Interviewer: The target is the biotin carboxyl carrier protein of acetyl-CoA carboxylase from an Erysipelotrichia bacterium, possibly just one domain: MKIYKIKVNGKYYEVEVSAVDEVVAEIKAETKKVENVVSQGDNVILAPIAGKVLEVKVNVGDMVKKGQTVAIIEAMKLENEIQSAFAGQVSAINIKKGDDVKNKDELIVLK

The starting design is an antibody Fv, numbered sequentially along each chain: VH: EVQLQQSGAELVRPGALVKLSCKASGFSITRYGFHWVKQRPEQGLEWIGWIVPDTGRTIYDPRFRGKASITADTSSNTAYLQLSSLTSEDAAVYYCATGRLARARTMEYWGQGTTLTVSA VL: DIQMTQSPSSLFASLGGKVTITCKASQDVQIFFAWFQHKPGKGPRLLIHYTDTLAPGIPSRFSGSGSGRDYSFSISNLEPEDIATYYCLQFYSGSTFGGGTKLEIK

How does it sit?

Designer: Every structure and binding verdict here comes from computation, without measurement. The Fv covers a charged patch of strands and loops. Its heavy chain forms salt bridges with target Asp99, Asp105 and Glu106, while its light chain reaches target Gln40, Gly41, Val44, Lys104 and Glu106. Each candidate is compared with the parent sequence, the best design so far.

Interviewer: The first candidate has light-chain p.Thr53Ser and p.Ser93Asn. The threonine hydrogen-bonds to target Lys104, and the serine grazes target Gln40 and Gly41. What happens?

Designer: It is predicted to bind about as tightly, so the parent sequence stays. Serine retains a hydroxyl and the hydrogen bond, while asparagine only brushes target Ser39 and Gly41.

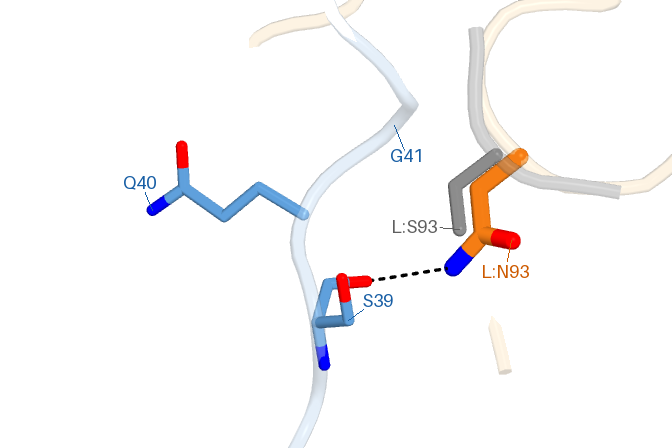
Light-chain p.Ser93Asn near target Ser39, Gln40 and Gly41, with the old side chain gray, the new orange and target residues blue. Here and below, any dashes link polar atoms that lie close in one sampled model; the description keeps to bonds found in a majority of the models.

Interviewer: Heavy-chain Arg103 lies against target Lys102, bonds to target Asn103's backbone and pairs with target Asp105. Light-chain Phe91 skims target Glu106. What about heavy-chain p.Arg103Tyr with light-chain p.Phe91Val?

Designer: That candidate is expected to be a far weaker binder, and no reliable pose emerges. Tyrosine cannot form the salt bridge, but the smaller valine may also contribute.

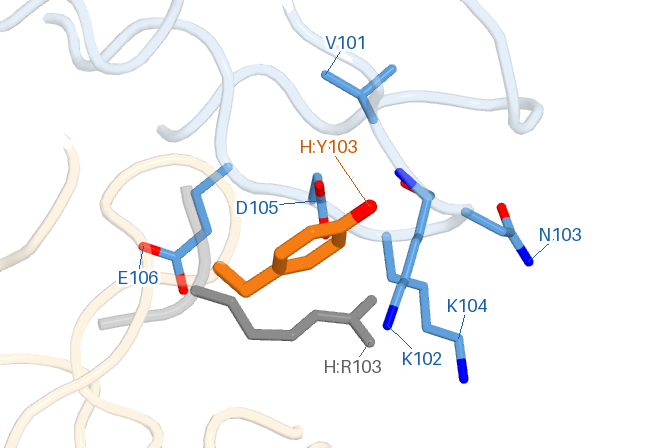
Heavy-chain p.Arg103Tyr overlaid on the earlier pose, near target Lys102 and Asp105.

Interviewer: Next come heavy-chain p.Ala102Val and light-chain p.Tyr92Arg. The alanine touches target Asp105 and shares a backbone hydrogen bond with target Glu106; the tyrosine rests on target Gln40 and Gly41.

Designer: This pair is predicted to bind more tightly and becomes the parent sequence. Valine keeps alanine's contacts and adds target Asn94, while arginine touches target Gly41 and bonds to target Asp42's backbone. Either gain may offset losing heavy-chain Arg100's salt bridge to target Asp105 and heavy-chain Arg103's backbone bond.

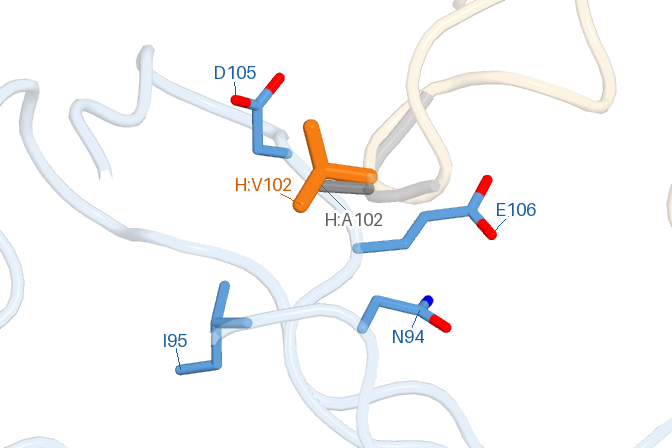
Heavy-chain p.Ala102Val beside target Asn94, Asp105 and Glu106.

Interviewer: And light-chain p.Phe91His alone, at the edge of target Glu106?

Designer: It is expected to be a weaker binder. Histidine still only skims the glutamate, and the pose moves. Heavy-chain Arg105 gains a salt bridge with target Asp42, but light-chain Tyr50 loses its packing against target Lys104. A smaller ring may support the surrounding loops less well.

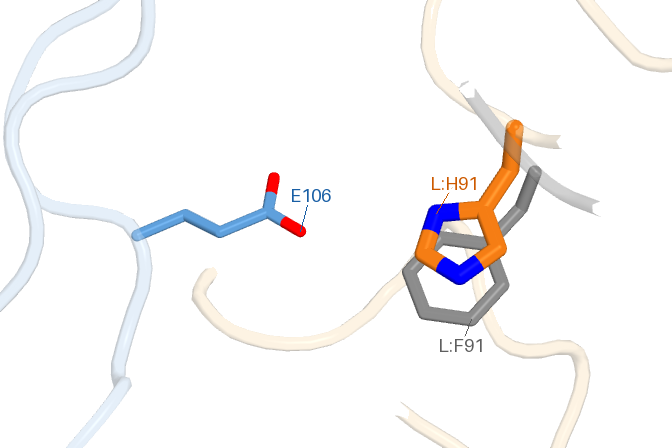
Light-chain p.Phe91His near target Glu106.

Interviewer: In the heavy chain, Leu101 lies against target Asn94 and Arg105 pairs with target Glu106. How do p.Leu101Ile and p.Arg105Gln fare?

Designer: Together they are predicted to bind much more weakly, with no dependable placement. Isoleucine branches nearer the backbone and glutamine removes a charge; either could unsettle CDR-H3.

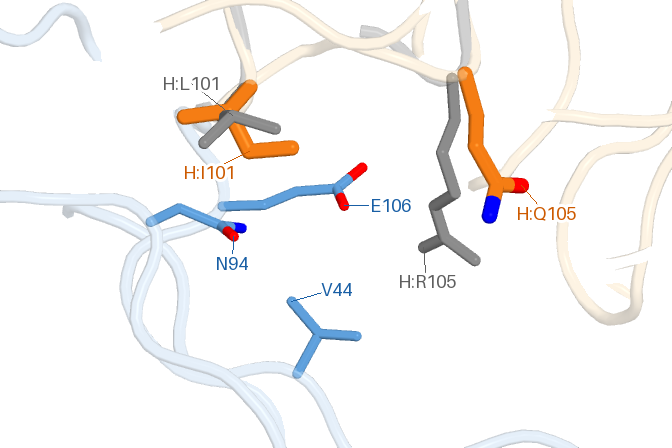
Heavy-chain p.Leu101Ile and p.Arg105Gln overlaid on the earlier pose, near target Val44, Asn94 and Glu106.

Interviewer: What if heavy-chain p.Arg105Tyr alone replaces that partner of target Glu106?

Designer: A far weaker binder is expected, and the pose is uncertain. This isolates the position: arginine's charge or flexible reach may help hold the interface in shape, whether or not the salt bridge itself matters.

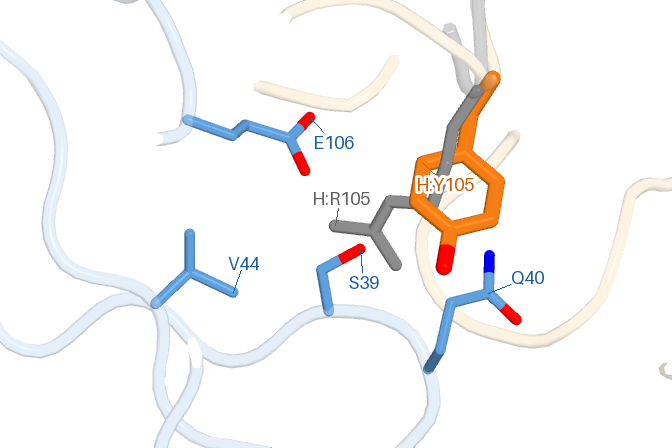
Heavy-chain p.Arg105Tyr with target Gln40, Val44 and Glu106.

Interviewer: Consider heavy-chain p.Val102Met, where valine meets target Asn94, Asp105 and Glu106, with light-chain p.Phe91Asp, bordering that glutamate.

Designer: The combination is predicted to bind far more weakly and finds no convincing pose. Methionine may be too long, or aspartate may repel the glutamate.

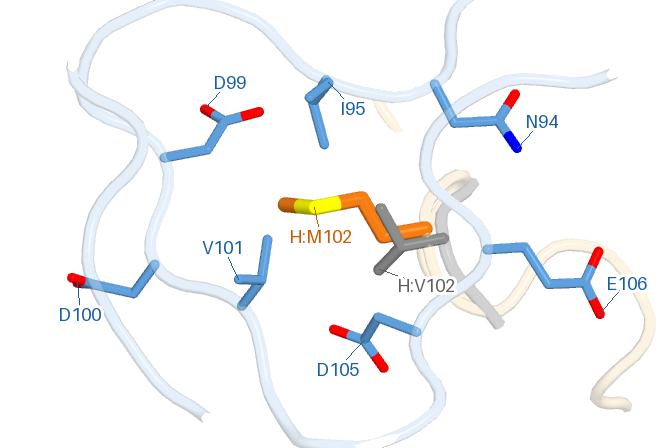
Heavy-chain p.Val102Met overlaid on the earlier pose, near target Asn94, Asp105 and Glu106.

Interviewer: Heavy-chain Arg31 lies against target Lys96 and pairs with target Asp99; heavy-chain Arg100 now bonds to target Asp100's backbone. What do p.Arg31Lys and p.Arg100Lys do?

Designer: They give what is expected to be a weaker binder. The pose shifts, heavy-chain Lys31 merely grazes target Lys96, and heavy-chain Lys100 has no lasting contact. Light-chain Tyr50 also loses packing against target Glu106. Charge is preserved, so arginine's broader hydrogen-bonding group probably matters at one or both positions.

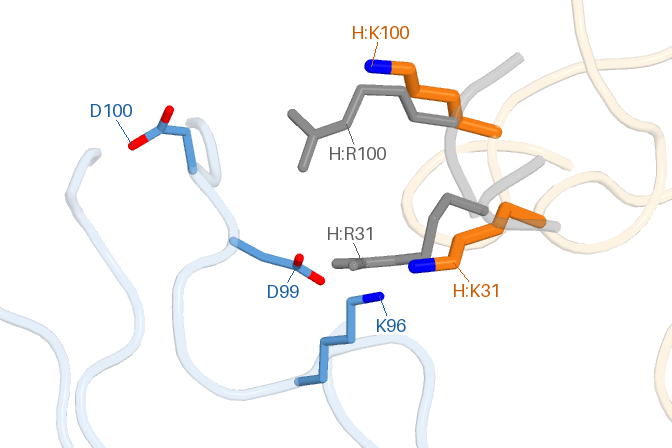
Heavy-chain p.Arg31Lys and p.Arg100Lys near target Lys96, Asp99 and Asp100.

Interviewer: How about light-chain p.Gln27His and p.Phe91Trp? The glutamine has no regular contact, and the phenylalanine brushes target Glu106.

Designer: Predicted to bind more tightly, this candidate becomes the parent sequence. Tryptophan, with its ring NH donor, hydrogen-bonds to the glutamate. Light-chain Phe32 now packs there too, while heavy-chain Arg105 gives up its salt bridge. Histidine makes no stable contact, so tryptophan is the likelier cause, though it is not isolated.

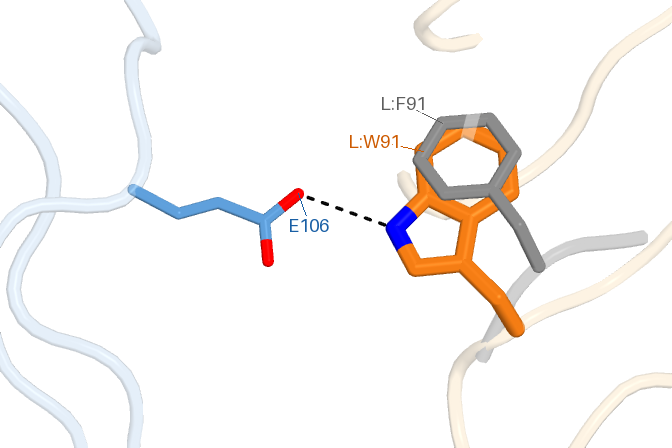
Light-chain p.Phe91Trp beside target Glu106.

Interviewer: Then heavy-chain p.Ile59Phe joins light-chain p.Phe32Pro. The isoleucine has no consistent contact; the phenylalanine covers target Val44 and Glu106.

Designer: The result is expected to be a much weaker binder, without a trustworthy pose. Proline removes the aromatic surface and constrains the backbone, a plausible cause, although the added heavy-chain bulk could contribute.

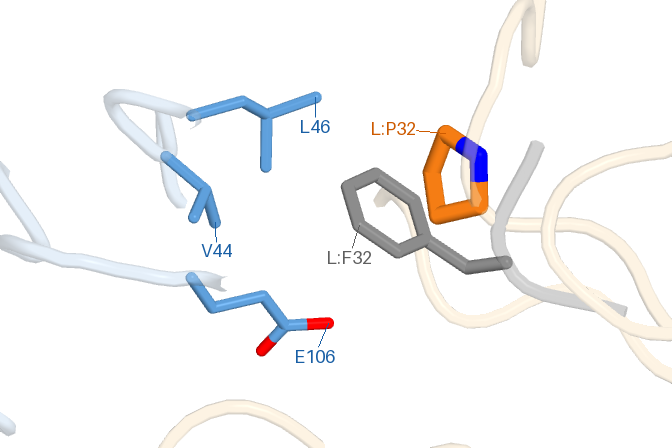
Light-chain p.Phe32Pro with target Val44, Leu46 and Glu106.

Interviewer: Heavy-chain Arg105 now lacks a stable contact, and light-chain Ser93 grazes target Gln40 and Gly41. What follows from heavy-chain p.Arg105Ala with light-chain p.Ser93Thr?

Designer: They are predicted to bind far more weakly. Threonine gains packing against target Gln40 and a bond to target Gly41's backbone, but alanine makes no lasting contact, and heavy-chain Arg103 loses its packing against target Lys102. Given the tyrosine result, I suspect heavy-chain Arg105 supports the loop indirectly.

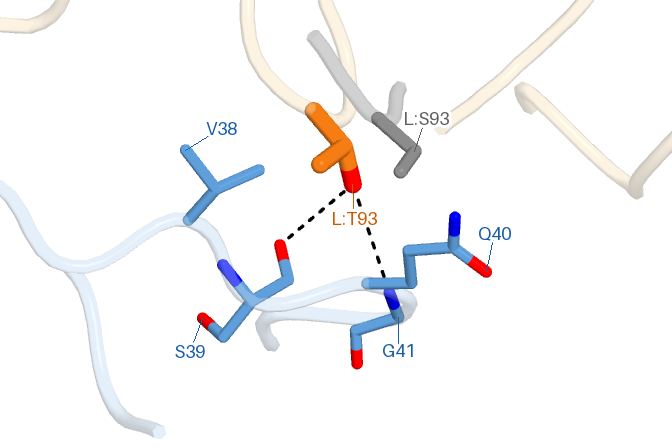
Light-chain p.Ser93Thr near target Gln40 and Gly41.

Interviewer: And heavy-chain p.Ile59Thr alone, at that CDR-H2 position without regular target contact?

Designer: This is expected to be a stronger binder and becomes the parent sequence. Threonine has no stable contact either, although light-chain Ile31 now rests against target Leu46. The local contacts do not explain the gain.

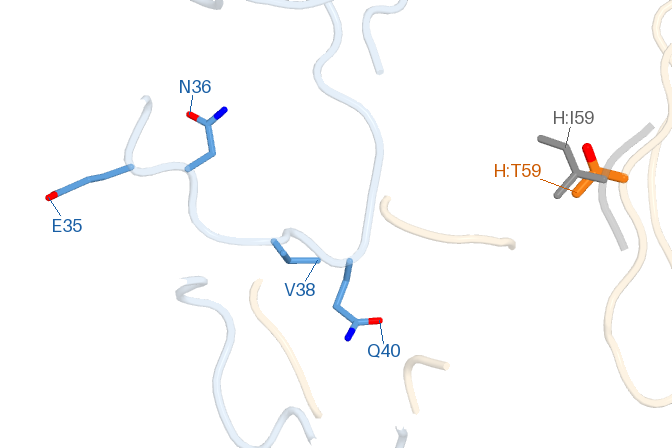
Heavy-chain p.Ile59Thr with target Glu35, Asn36, Val38 and Gln40.

Interviewer: Heavy-chain Arg31 meets target Lys96, Asp99 and now Asn94's backbone, while heavy-chain Leu101 packs against that asparagine. What of p.Arg31Asn with p.Leu101Phe?

Designer: The candidate is predicted to bind much more weakly, and its placement is unresolved. Asparagine lacks arginine's reach and charge, and phenylalanine may crowd the site. Their effects cannot be separated.

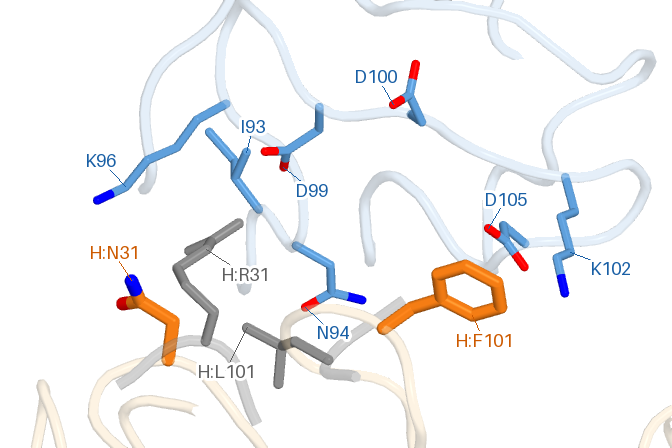
Heavy-chain p.Arg31Asn and p.Leu101Phe overlaid on the earlier pose, near target Asn94, Lys96 and Asp99.

Interviewer: Light-chain p.Asp52Ser and p.Trp91Tyr alter the salt-bridge partner of target Lys104 and a hydrogen-bond partner of target Glu106, respectively. How do they fare?

Designer: They are expected to make a far weaker binder. Serine holds no contact, and tyrosine only brushes the glutamate. Packing also disappears between light-chain Phe32 and target Glu106, and between heavy-chain Arg103 and target Lys102. Losing either polar anchor could loosen its neighbors.

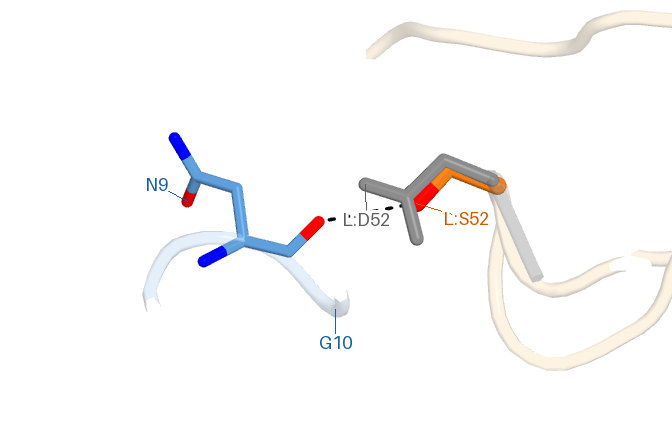
Light-chain p.Asp52Ser near target Asn9 and Gly10, with the old binder overlaid on the new pose.

Interviewer: What about heavy-chain p.Leu101Val and p.Val102Asp? Both original residues touch target Asn94, and the valine also meets target Asp105 and Glu106.

Designer: This version is predicted to bind far more weakly, leaving no credible pose. Aspartate brings negative charge toward an acidic patch, and shortening the leucine may cost packing too.

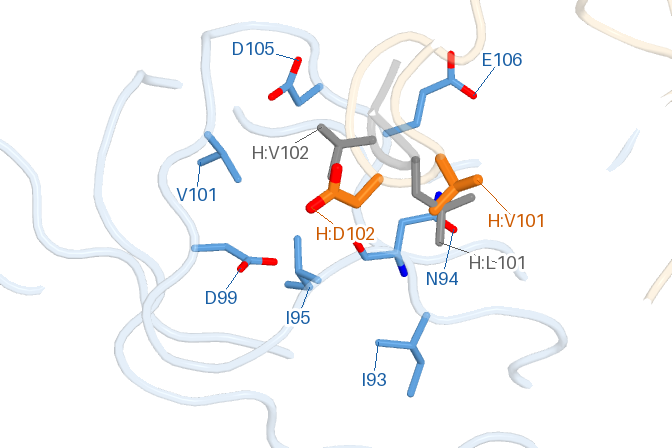
Heavy-chain p.Leu101Val and p.Val102Asp overlaid on the earlier pose, near target Asn94, Asp105 and Glu106.

Interviewer: Light-chain Thr53 hydrogen-bonds to target Lys104. What does p.Thr53Ala do?

Designer: A weaker binder is expected. The bond disappears, the pose moves, and light-chain Ile31 loses contact with target Leu46. Since serine preserves the bond in a comparable candidate, the hydroxyl is probably what counts.

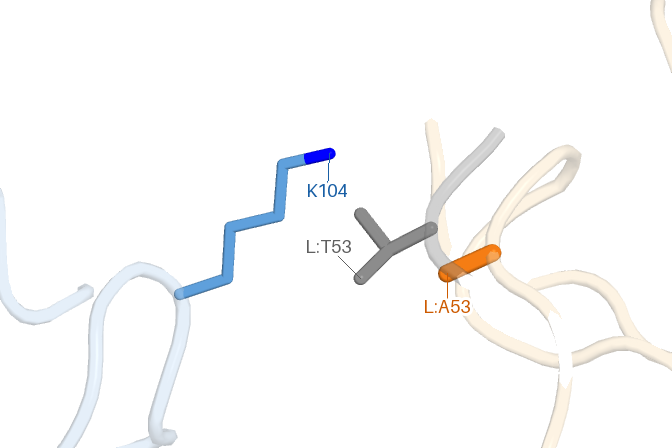
Light-chain p.Thr53Ala near target Lys104.

Interviewer: And heavy-chain p.Arg100Tyr, where arginine bonds to target Asp100's backbone?

Designer: It is predicted to bind about equally well, and the parent sequence stays. Tyrosine only skims target Asp99, so that bond seems dispensable. This hints that heavy-chain Arg31 matters more in the double lysine replacement.

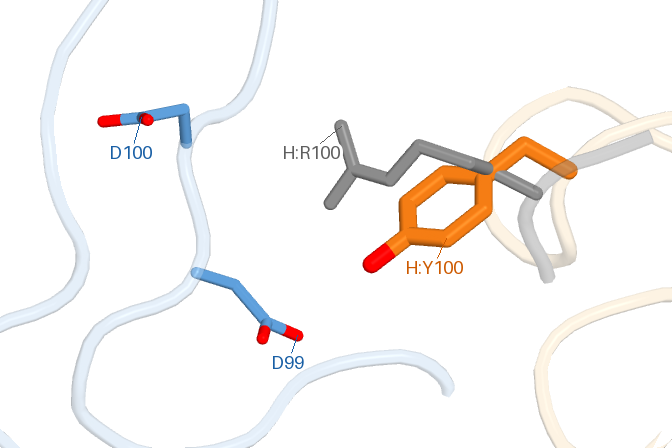
Heavy-chain p.Arg100Tyr near target Asp99 and Asp100.

Interviewer: What about heavy-chain p.Arg100Lys, at that same backbone contact, with heavy-chain p.Arg103Gly, where arginine lies along target Lys102 and pairs with target Asp105?

Designer: That is expected to be a much weaker binder, with no well-defined pose. Glycine removes the side chain and adds flexibility, making it the likelier cause, though lysine is never tested alone.

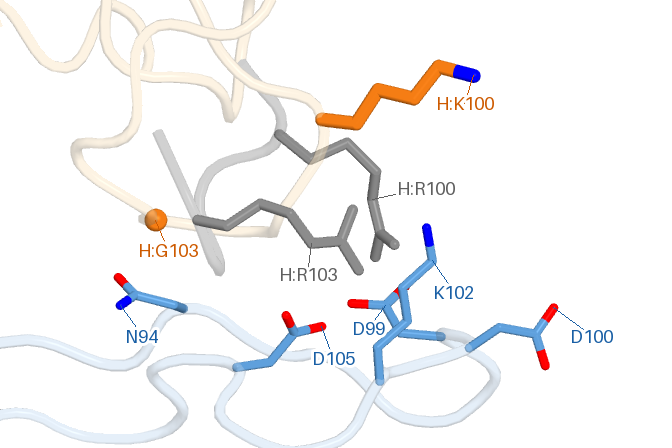
Heavy-chain p.Arg100Lys and p.Arg103Gly overlaid on the earlier pose, near target Asp100, Lys102 and Asp105.

Interviewer: Which design comes out best overall?

Designer: It carries heavy-chain p.Ile59Thr and p.Ala102Val with light-chain p.Gln27His, p.Phe91Trp and p.Tyr92Arg. It is predicted to bind far more tightly than the start, with a confidently modelled interface in which light-chain His27 also touches target Gln40.

Its sequence is: VH: EVQLQQSGAELVRPGALVKLSCKASGFSITRYGFHWVKQRPEQGLEWIGWIVPDTGRTTYDPRFRGKASITADTSSNTAYLQLSSLTSEDAAVYYCATGRLVRARTMEYWGQGTTLTVSA VL: DIQMTQSPSSLFASLGGKVTITCKASHDVQIFFAWFQHKPGKGPRLLIHYTDTLAPGIPSRFSGSGSGRDYSFSISNLEPEDIATYYCLQWRSGSTFGGGTKLEIK

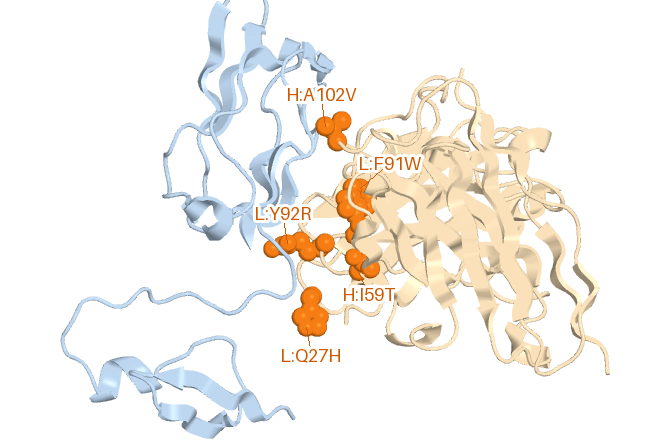
The final complex, with the target pale blue, the binder pale orange and side chains differing from the start as orange spheres.

Interviewer: So what does this target want from a binder?

Designer: The predictions favor heavy-chain arginines at 31 and 103 facing target Asp99 and Asp105. Heavy-chain Leu101 and a compact, nonpolar Val102 fit against target Asn94, with the valine's backbone bonding to target Glu106. Heavy-chain Arg105 is worth keeping even without direct contact, and threonine is favored at heavy-chain 59.

In the light chain, they favor Tyr50 and Trp91 donating hydrogen bonds to target Glu106, and an acid at 52 with a hydroxyl at 53 for target Lys104. Light-chain Ile31 and Phe32 cover the hydrophobic patch at target Val44 and Leu46, while light-chain Arg92 reaches target Asp42's backbone.

Although much of the evidence comes from paired replacements, the predictions argue against acids near target Asp105 and Glu106, smaller side chains at light-chain 91, proline at light-chain 32, and replacing heavy-chain Arg31, Leu101, Arg103 or Arg105.